The target is a NIF system FeS cluster assembly NifU N-terminal domain-containing protein: MADPRALYQAVILDHNKHPRNFHAVQPHSHSADGHNPLCGDQLHLELRVDSDGRIEDIGFTGDGCAISMASTSIMTEALKGQSIESARALFESFHAVVTDESIEPDPSLGKLSVLAGVRAYPMRVKCATLPWHTLEAALAHE

The starting design is an 86-residue minibinder: GALDRFRLEKLLMKIAQLVDLLPLFIFAGDDEDDKNFLRPKMRRVIRQFEDYAEEVKDKVKDREEFNKIIELFNFYKDYFDRYVAN

Predicted starting complex, target first:
């Protein structure tokens, strides 16, 4: 049974019950807060970027809706060990998929492609993208 | 105006959060650990909707849209009370 809705639900539930990298990062080189006033999502993101521009460690704390928690958890899992350049490319690909129903997810998205289901619901797209905008803010602060 | 629209959108977002959780509960099937994880989250969203709706009920001017939102919520809350709450 390769039911896309069942896979979506399994991934969302797993990442809500067992959020990956749900911890502070000490020491961290970058941090930011993310907030969605419509749904009340709040997250705090911390990461350590090494001298080669790689995300050596990344973690988050906070509380939010099922979509934002899963999206943040999946994002941290996907980005650990990646370069900042790769992270930005991944966000660009992810954002395209969650905002445009005509776009097929690139295989490089991996588990993130499961969140494509949010694109039918514009307000939930904000929940899915909140962790990525928080990452951008963190990287801007150095 | 813009404040009225923001209030109505907040109510709709809480309904969307509940709608997101219901399929997860159905997917959980016979897994009582998953259900026990999900029930408190669903109850919290319901309480948040009810509290905010009470806060803004006399402030929202678009009564027809407010009433439609309440009817939609009541549909999902009734489902919760019958099939989830236990």

The site combines loops and helices. The binder's first helix runs from target loop residues Leu38, Cys39 and Cys65, past Ile67, Met123 and Arg124, to the target helix spanning Ala6 to Lys17. The binder's second helix meets that target helix at Leu13, Asn16 and Lys17. All structures and binding outcomes here are computed, not measured.

With the starting design as the baseline, A16I/F37Y leaves predicted binding about level. Binder Ile16 rests against target Met123 and Arg124, where alanine only grazed Arg124. Binder Tyr37 gains a hydrogen bond to the backbone of target Asn16 but gives up Leu13. Neither edit is kept.

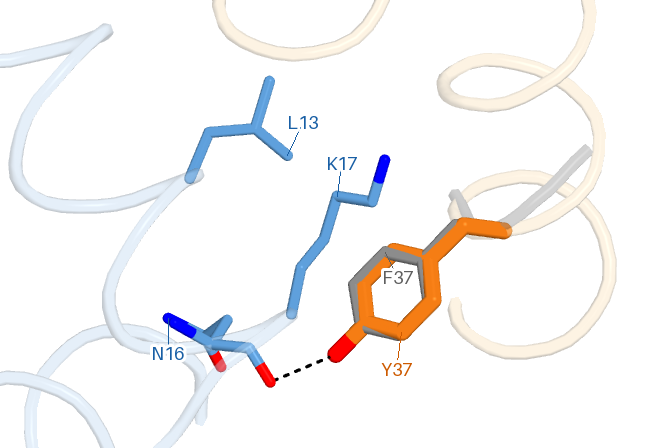
F37Y, with the old side chain in gray, the new one in orange, and target Leu13, Asn16 and Lys17 in blue. Dashes in these pictures mark polar contacts in a single prediction; only those that persist from model to model count as bonds in the text.

D20K is predicted to impair binding severely. Binder Asp20, on the first helix, lies against target Ile67 and forms a salt bridge with Arg124. The mutant cannot be placed reliably, plausibly because lysine turns that attraction into repulsion.

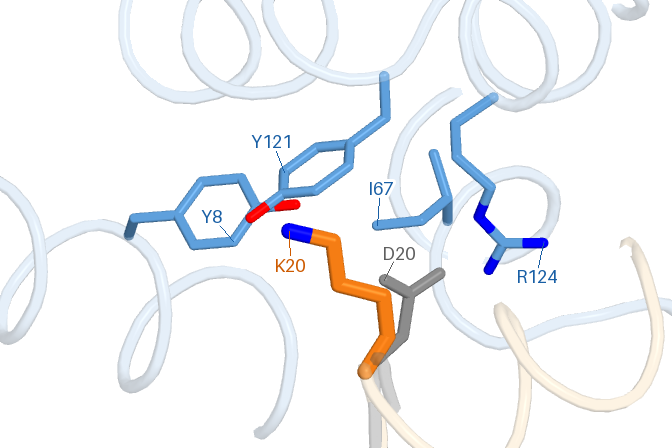
D20K with target Tyr8, Ile67, Tyr121 and Arg124.

D20L/L21I comes out behind in the prediction, and its placement is uncertain. Leucine cannot supply a polar partner for target Arg124, which may explain the loss, although the edit to binder Leu21, formerly just touching target Ala66, could contribute.

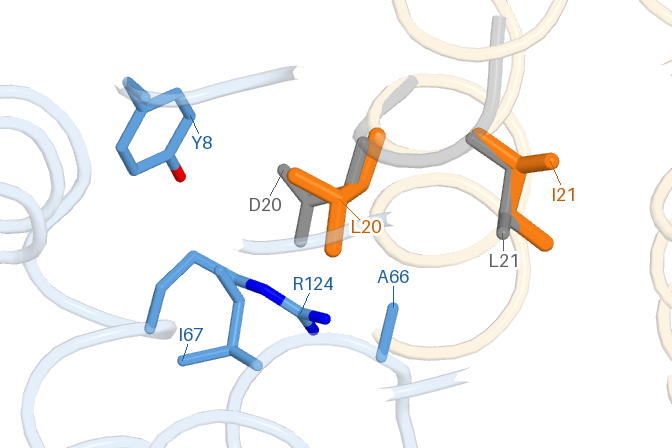
D20L/L21I with target Tyr8, Ala66, Ile67 and Arg124.

With V19G/Y52F, the modelled interface improves, and this mutant becomes the baseline. Binder Val19 brushed target Arg124, whereas Gly19 makes no lasting contact, and neither ring at binder position 52 engages the target. The contacts do not explain the gain.

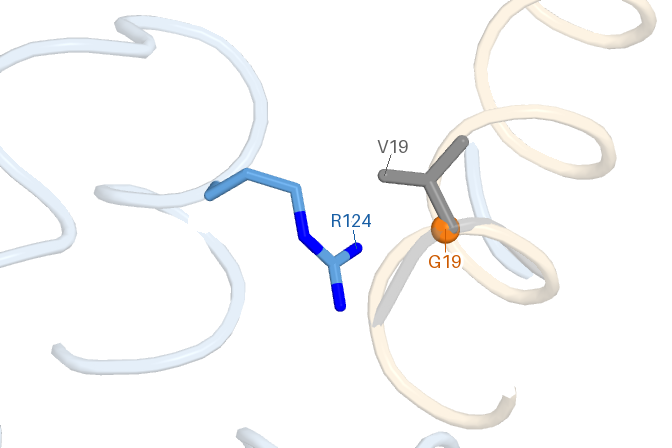
V19G near target Arg124.

A16W/D20W/P23N/D33Q is predicted to be harmful. Binder Trp20 lies against target Ile12 and Ile67, but the salt bridge to Arg124 is gone. Binder Trp16 and Gln33 find no steady partner, and Asn23 only skims target Gln9. Added bulk seems a poor substitute for the polar contact, though no edit is isolated.

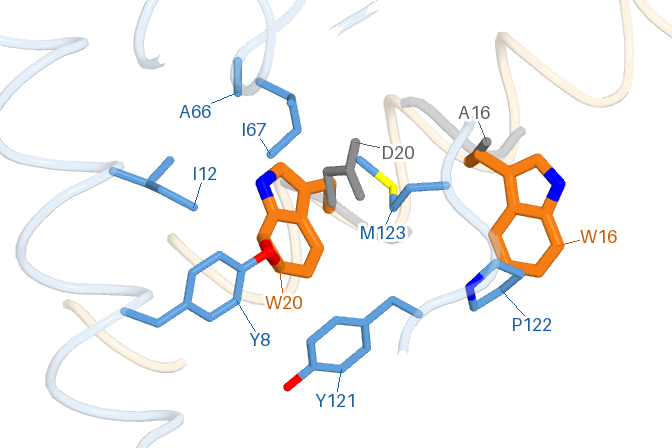
D20W and A16W amid target residues including Ile12, Ile67, Tyr121 and Met123.

P23R comes out far ahead in the prediction and joins the baseline. Binder Pro23 only grazed target Gln9. Arg23 sits near target Arg124, a pairing of like charges that hardly explains the gain, while binder Phe27 now also reaches target Leu13. Removing a proline may let the first helix settle better, but that is an inference, and it need not make other replacements equally good.

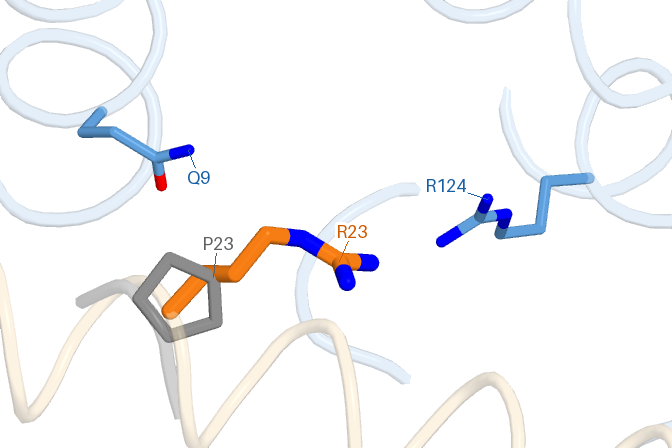
P23R with target Gln9 and Arg124.

A2P/F25H/F52Y/E71A is predicted to be harmless, with no gain to carry forward. These positions span all three binder helices, and none holds a target contact before or after. Tolerance of the restored Tyr52 hints that Phe52 is dispensable.

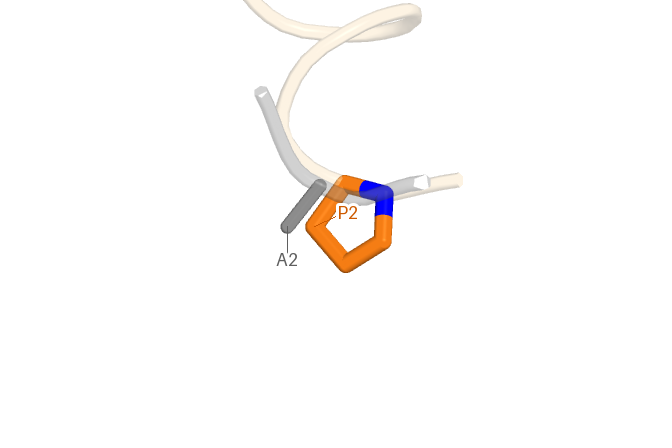
A2P, with no target residue near enough to draw.

Under Q17S/F27I/F37V/L38Q, the modelled interface deteriorates sharply, leaving no dependable arrangement. In the baseline, binder Gln17 hydrogen-bonds to the backbone of target Cys39, while binder Phe27, Phe37 and Leu38 cover the target helix from Ala6 to Lys17. Smaller or more polar side chains probably undermine both patches.

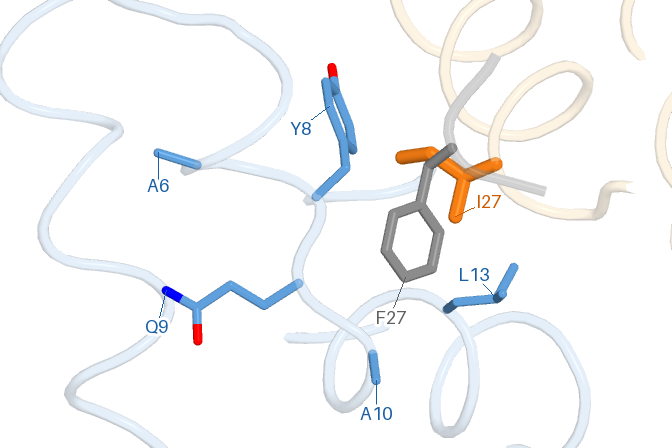
F27I with target Ala6, Tyr8, Gln9, Ala10 and Leu13.

M13W/D34E falls far behind in the prediction. Binder Trp13 keeps methionine's partners, target Leu38, Cys39 and Met123, and adds Arg124, Lys126 and Cys127. Binder Glu34 preserves aspartate's salt bridge to target Lys17. However, binder Phe6 loses target Pro37 and binder Phe27 loses target Leu13, so the larger side chains may shift the binder out of its seat.

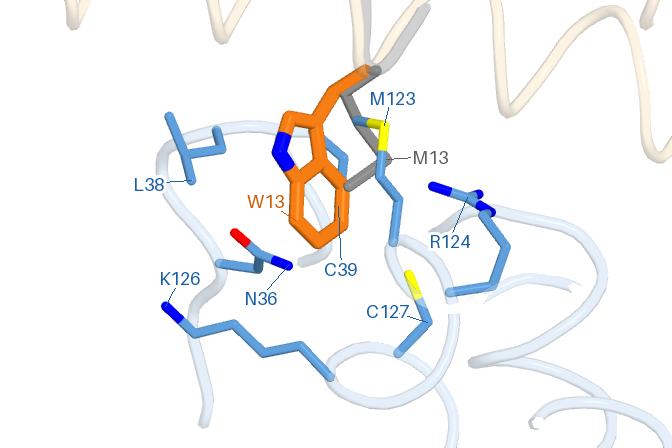
M13W amid target residues including Leu38, Cys39, Met123, Arg124, Lys126 and Cys127.

R23W/R44Y is predicted to be very harmful. Binder Trp23 settles against target Gln9 and Ile12, but Tyr44 scarcely reaches target Asp63, with which binder Arg44 formed a salt bridge. Binder Asp20 also leaves target Ile67. The lost charge pair is a plausible cause, though either edit could be responsible.

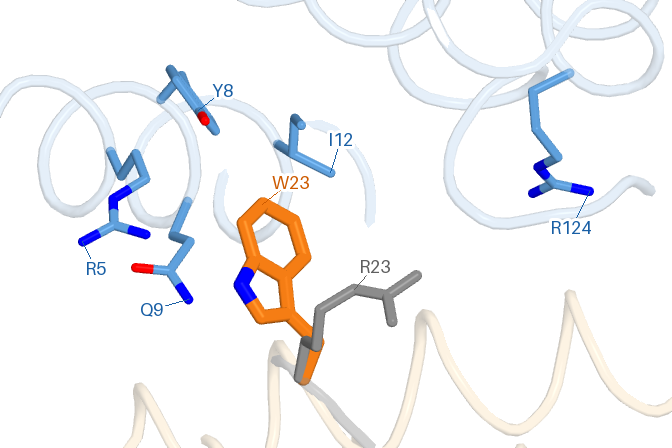
R23W with target Arg5, Tyr8, Gln9, Ile12 and Arg124.

D20T/D33Y comes out about even in the prediction and is not adopted. Binder Thr20 stays against target Ile67 and replaces the salt bridge to Arg124 with a hydrogen bond. Binder Tyr33 leans on target Lys17, and the backbone of binder Ala16 gains a hydrogen bond to target Arg124. In this company, a short, neutral polar residue appears sufficient at position 20.

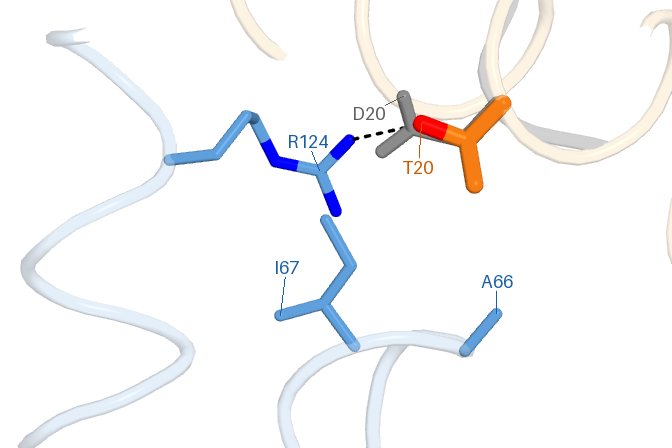
D20T with target Ala66, Ile67 and Arg124.

D34Y is predicted to impair binding greatly. On the binder's second helix, Tyr34 touches target Leu13 and Lys17 but loses aspartate's salt bridge to the lysine. Contacts also rearrange along the first helix, where binder Phe6, Asp20 and Leu24 lose target Pro37, Ile67 and Gln9, respectively, as others form. The ring may be too bulky for this spot.

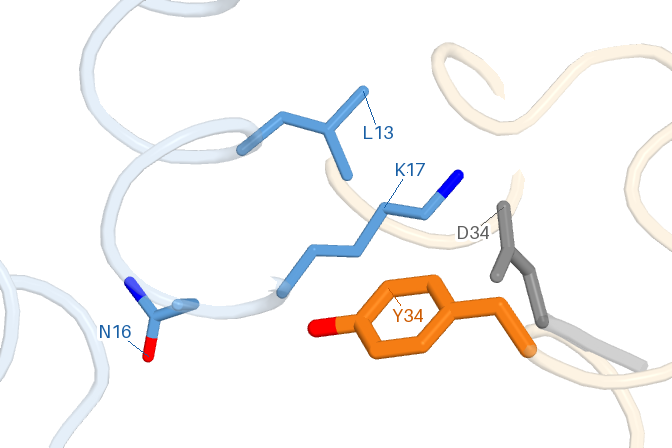
D34Y with target Leu13, Asn16 and Lys17, the old binder laid onto the new pose.

For M13F/R23E, the modelled interface deteriorates. Binder Phe13 keeps the same partners as methionine, and Glu23 gains a salt bridge to target Arg5 and a hydrogen bond to Gln9. Binder Asp20 again loses target Ile67, but the otherwise favorable-looking contacts leave the result unexplained.

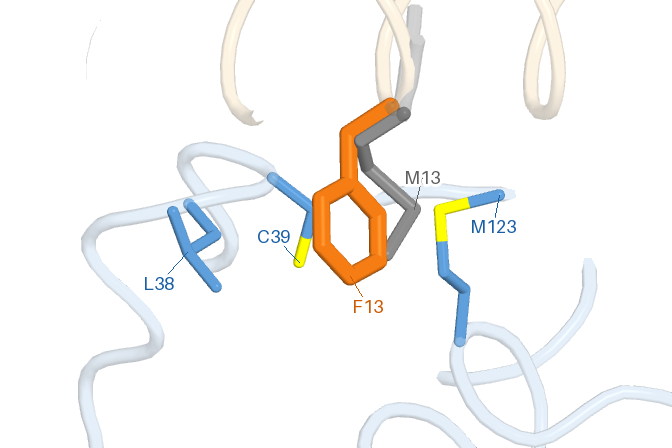
M13F with target Leu38, Cys39 and Met123.

A85N is predicted to be neutral, and the baseline stays. This loop position near the binder's end has no steady target contact with either side chain. Binder Lys10 slips off target Leu38 at no evident cost.

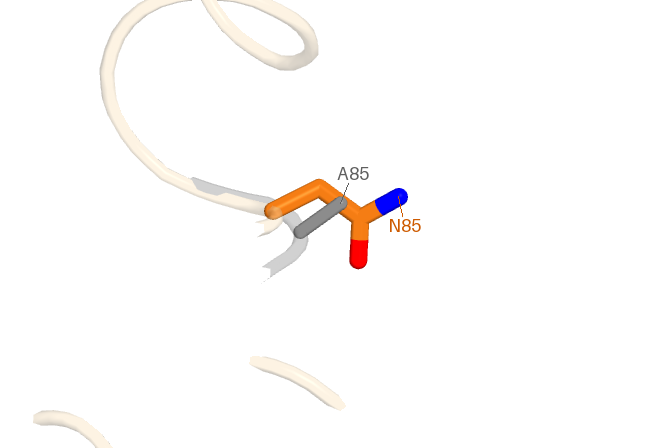
A85N, with no target residue within drawing range.

Q17K/F27M/D34M/R44H lands far behind in the prediction and cannot be positioned with confidence. The edits replace the binder's hydrogen-bond partner for target Cys39, its ring against the target helix, and its salt-bridge partners for target Lys17 and Asp63. Their separate costs are unknown.

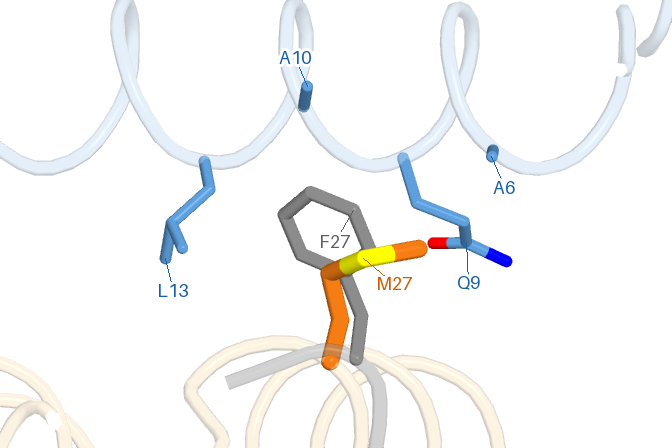
F27M with target Ala6, Gln9, Ala10 and Leu13.

L21K/L38K is predicted to be strongly harmful, with no trustworthy placement. Binder Leu21 lightly touched target Ala66, and binder Leu38 rested on target Leu13. Charged lysines probably suit these nonpolar surroundings poorly.

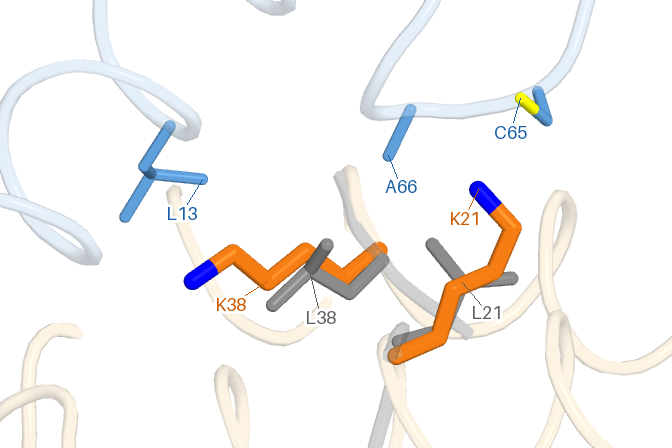
L38K and L21K with target Leu13, Cys65 and Ala66, the mutant laid onto the earlier design's pose.

E9Q/F25Y/D34S/M42L is predicted to improve binding, and all four edits enter the baseline. Binder Ser34 stays against target Leu13 and hydrogen-bonds to Lys17, while binder Asp33 takes over the salt bridge. Binder Gln9 only brushes target Leu38, and Tyr25 and Leu42 of the binder make no lasting target contact. Giving the lysine an extra polar partner may account for the gain, but D34S is not tested alone.

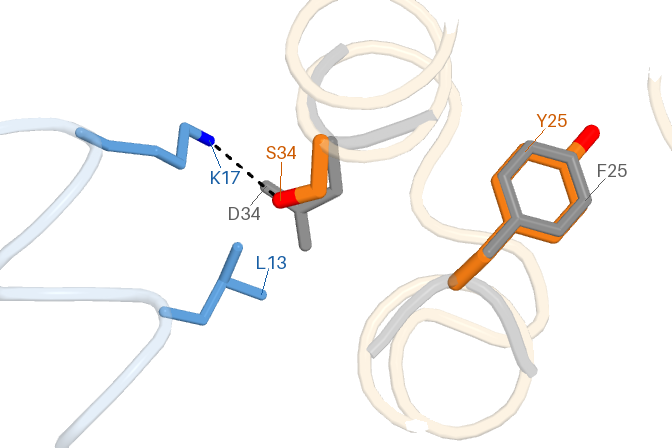
D34S and F25Y with target Leu13 and Lys17.

With L12P, the modelled interface holds about steady, and the edit is not retained. Binder Pro12 sits against target Met123 more fully than leucine did, while binder Asp20 loses its close packing with target Arg124. Proline often strains a helix, yet no net penalty appears.

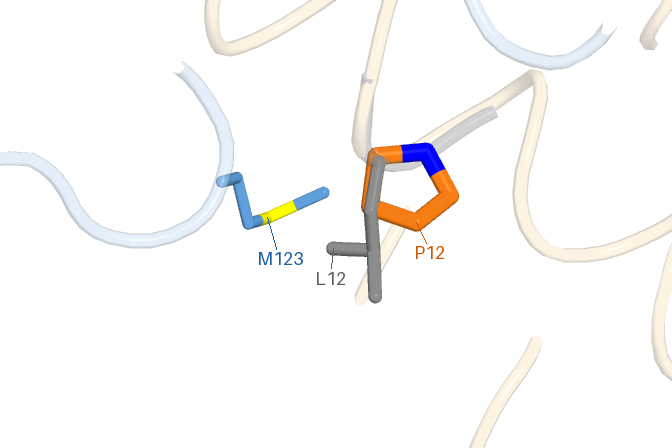
L12P beside target Met123.

L12I/D20E/R23M/S34Y comes out far behind in the prediction, and its contacts cannot be read reliably. In the baseline, binder Arg23 now lies against target Tyr121, while binder Leu12 only grazes target Met123. Tyr34 is a suspect, given its earlier result alone, and Glu20 may be too long despite keeping the charge.

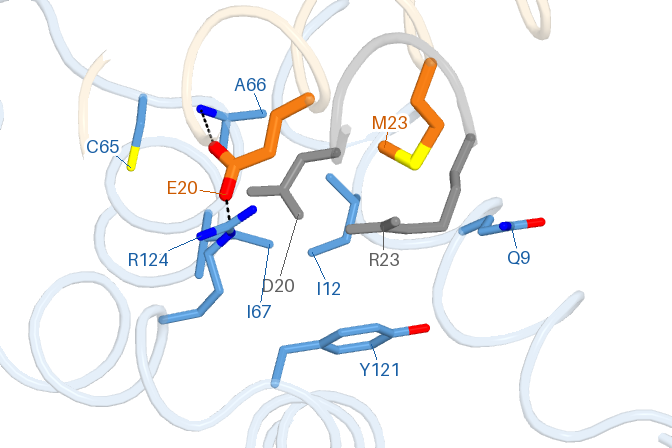
D20E and R23M amid target residues including Gln9, Ile67, Tyr121 and Arg124.

The best design carries E9Q/V19G/P23R/F25Y/D34S/M42L/Y52F and finishes far ahead of the start in the prediction, with a confidently modelled interface: GALDRFRLQKLLMKIAQLGDLLRLYIFAGDDEDSKNFLRPKLRRVIRQFEDFAEEVKDKVKDREEFNKIIELFNFYKDYFDRYVAN

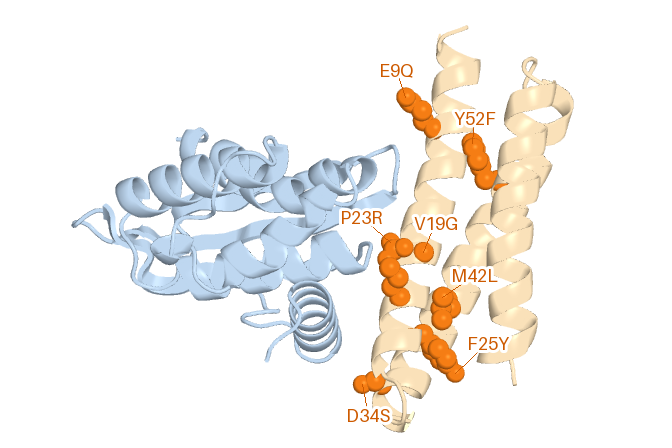
The final complex, with the target pale blue, the binder pale orange, and side chains that differ from the start as orange spheres.

The predictions favor a binder that covers two nonpolar patches. Binder Phe6, Lys10 and Met13 gather around target Leu38, with the methionine also reaching Cys39 and Met123. Binder Leu24, Phe27, Phe37 and Leu38 lay hydrophobic side chains along the target helix around Leu13.

Polar partners complete the modelled interface. Binder Lys14 and Gln17 hydrogen-bond to the backbone of target Cys39, and binder Arg44 pairs with target Asp63. Target Arg124 is best served by a short polar residue at binder position 20, aspartate or possibly threonine, and target Lys17 by binder Asp33 with a small polar residue at 34. Arginine is favored at binder position 23, beside target Tyr121.

The clearest things to avoid are lysine at binder position 20 and tyrosine at 34. Combined edits also argue against aromatic rings at 13, lysines at 21 and 38, and replacing Gln17, Phe27 or Arg44. Extra contacts from a larger side chain do not by themselves improve predicted binding.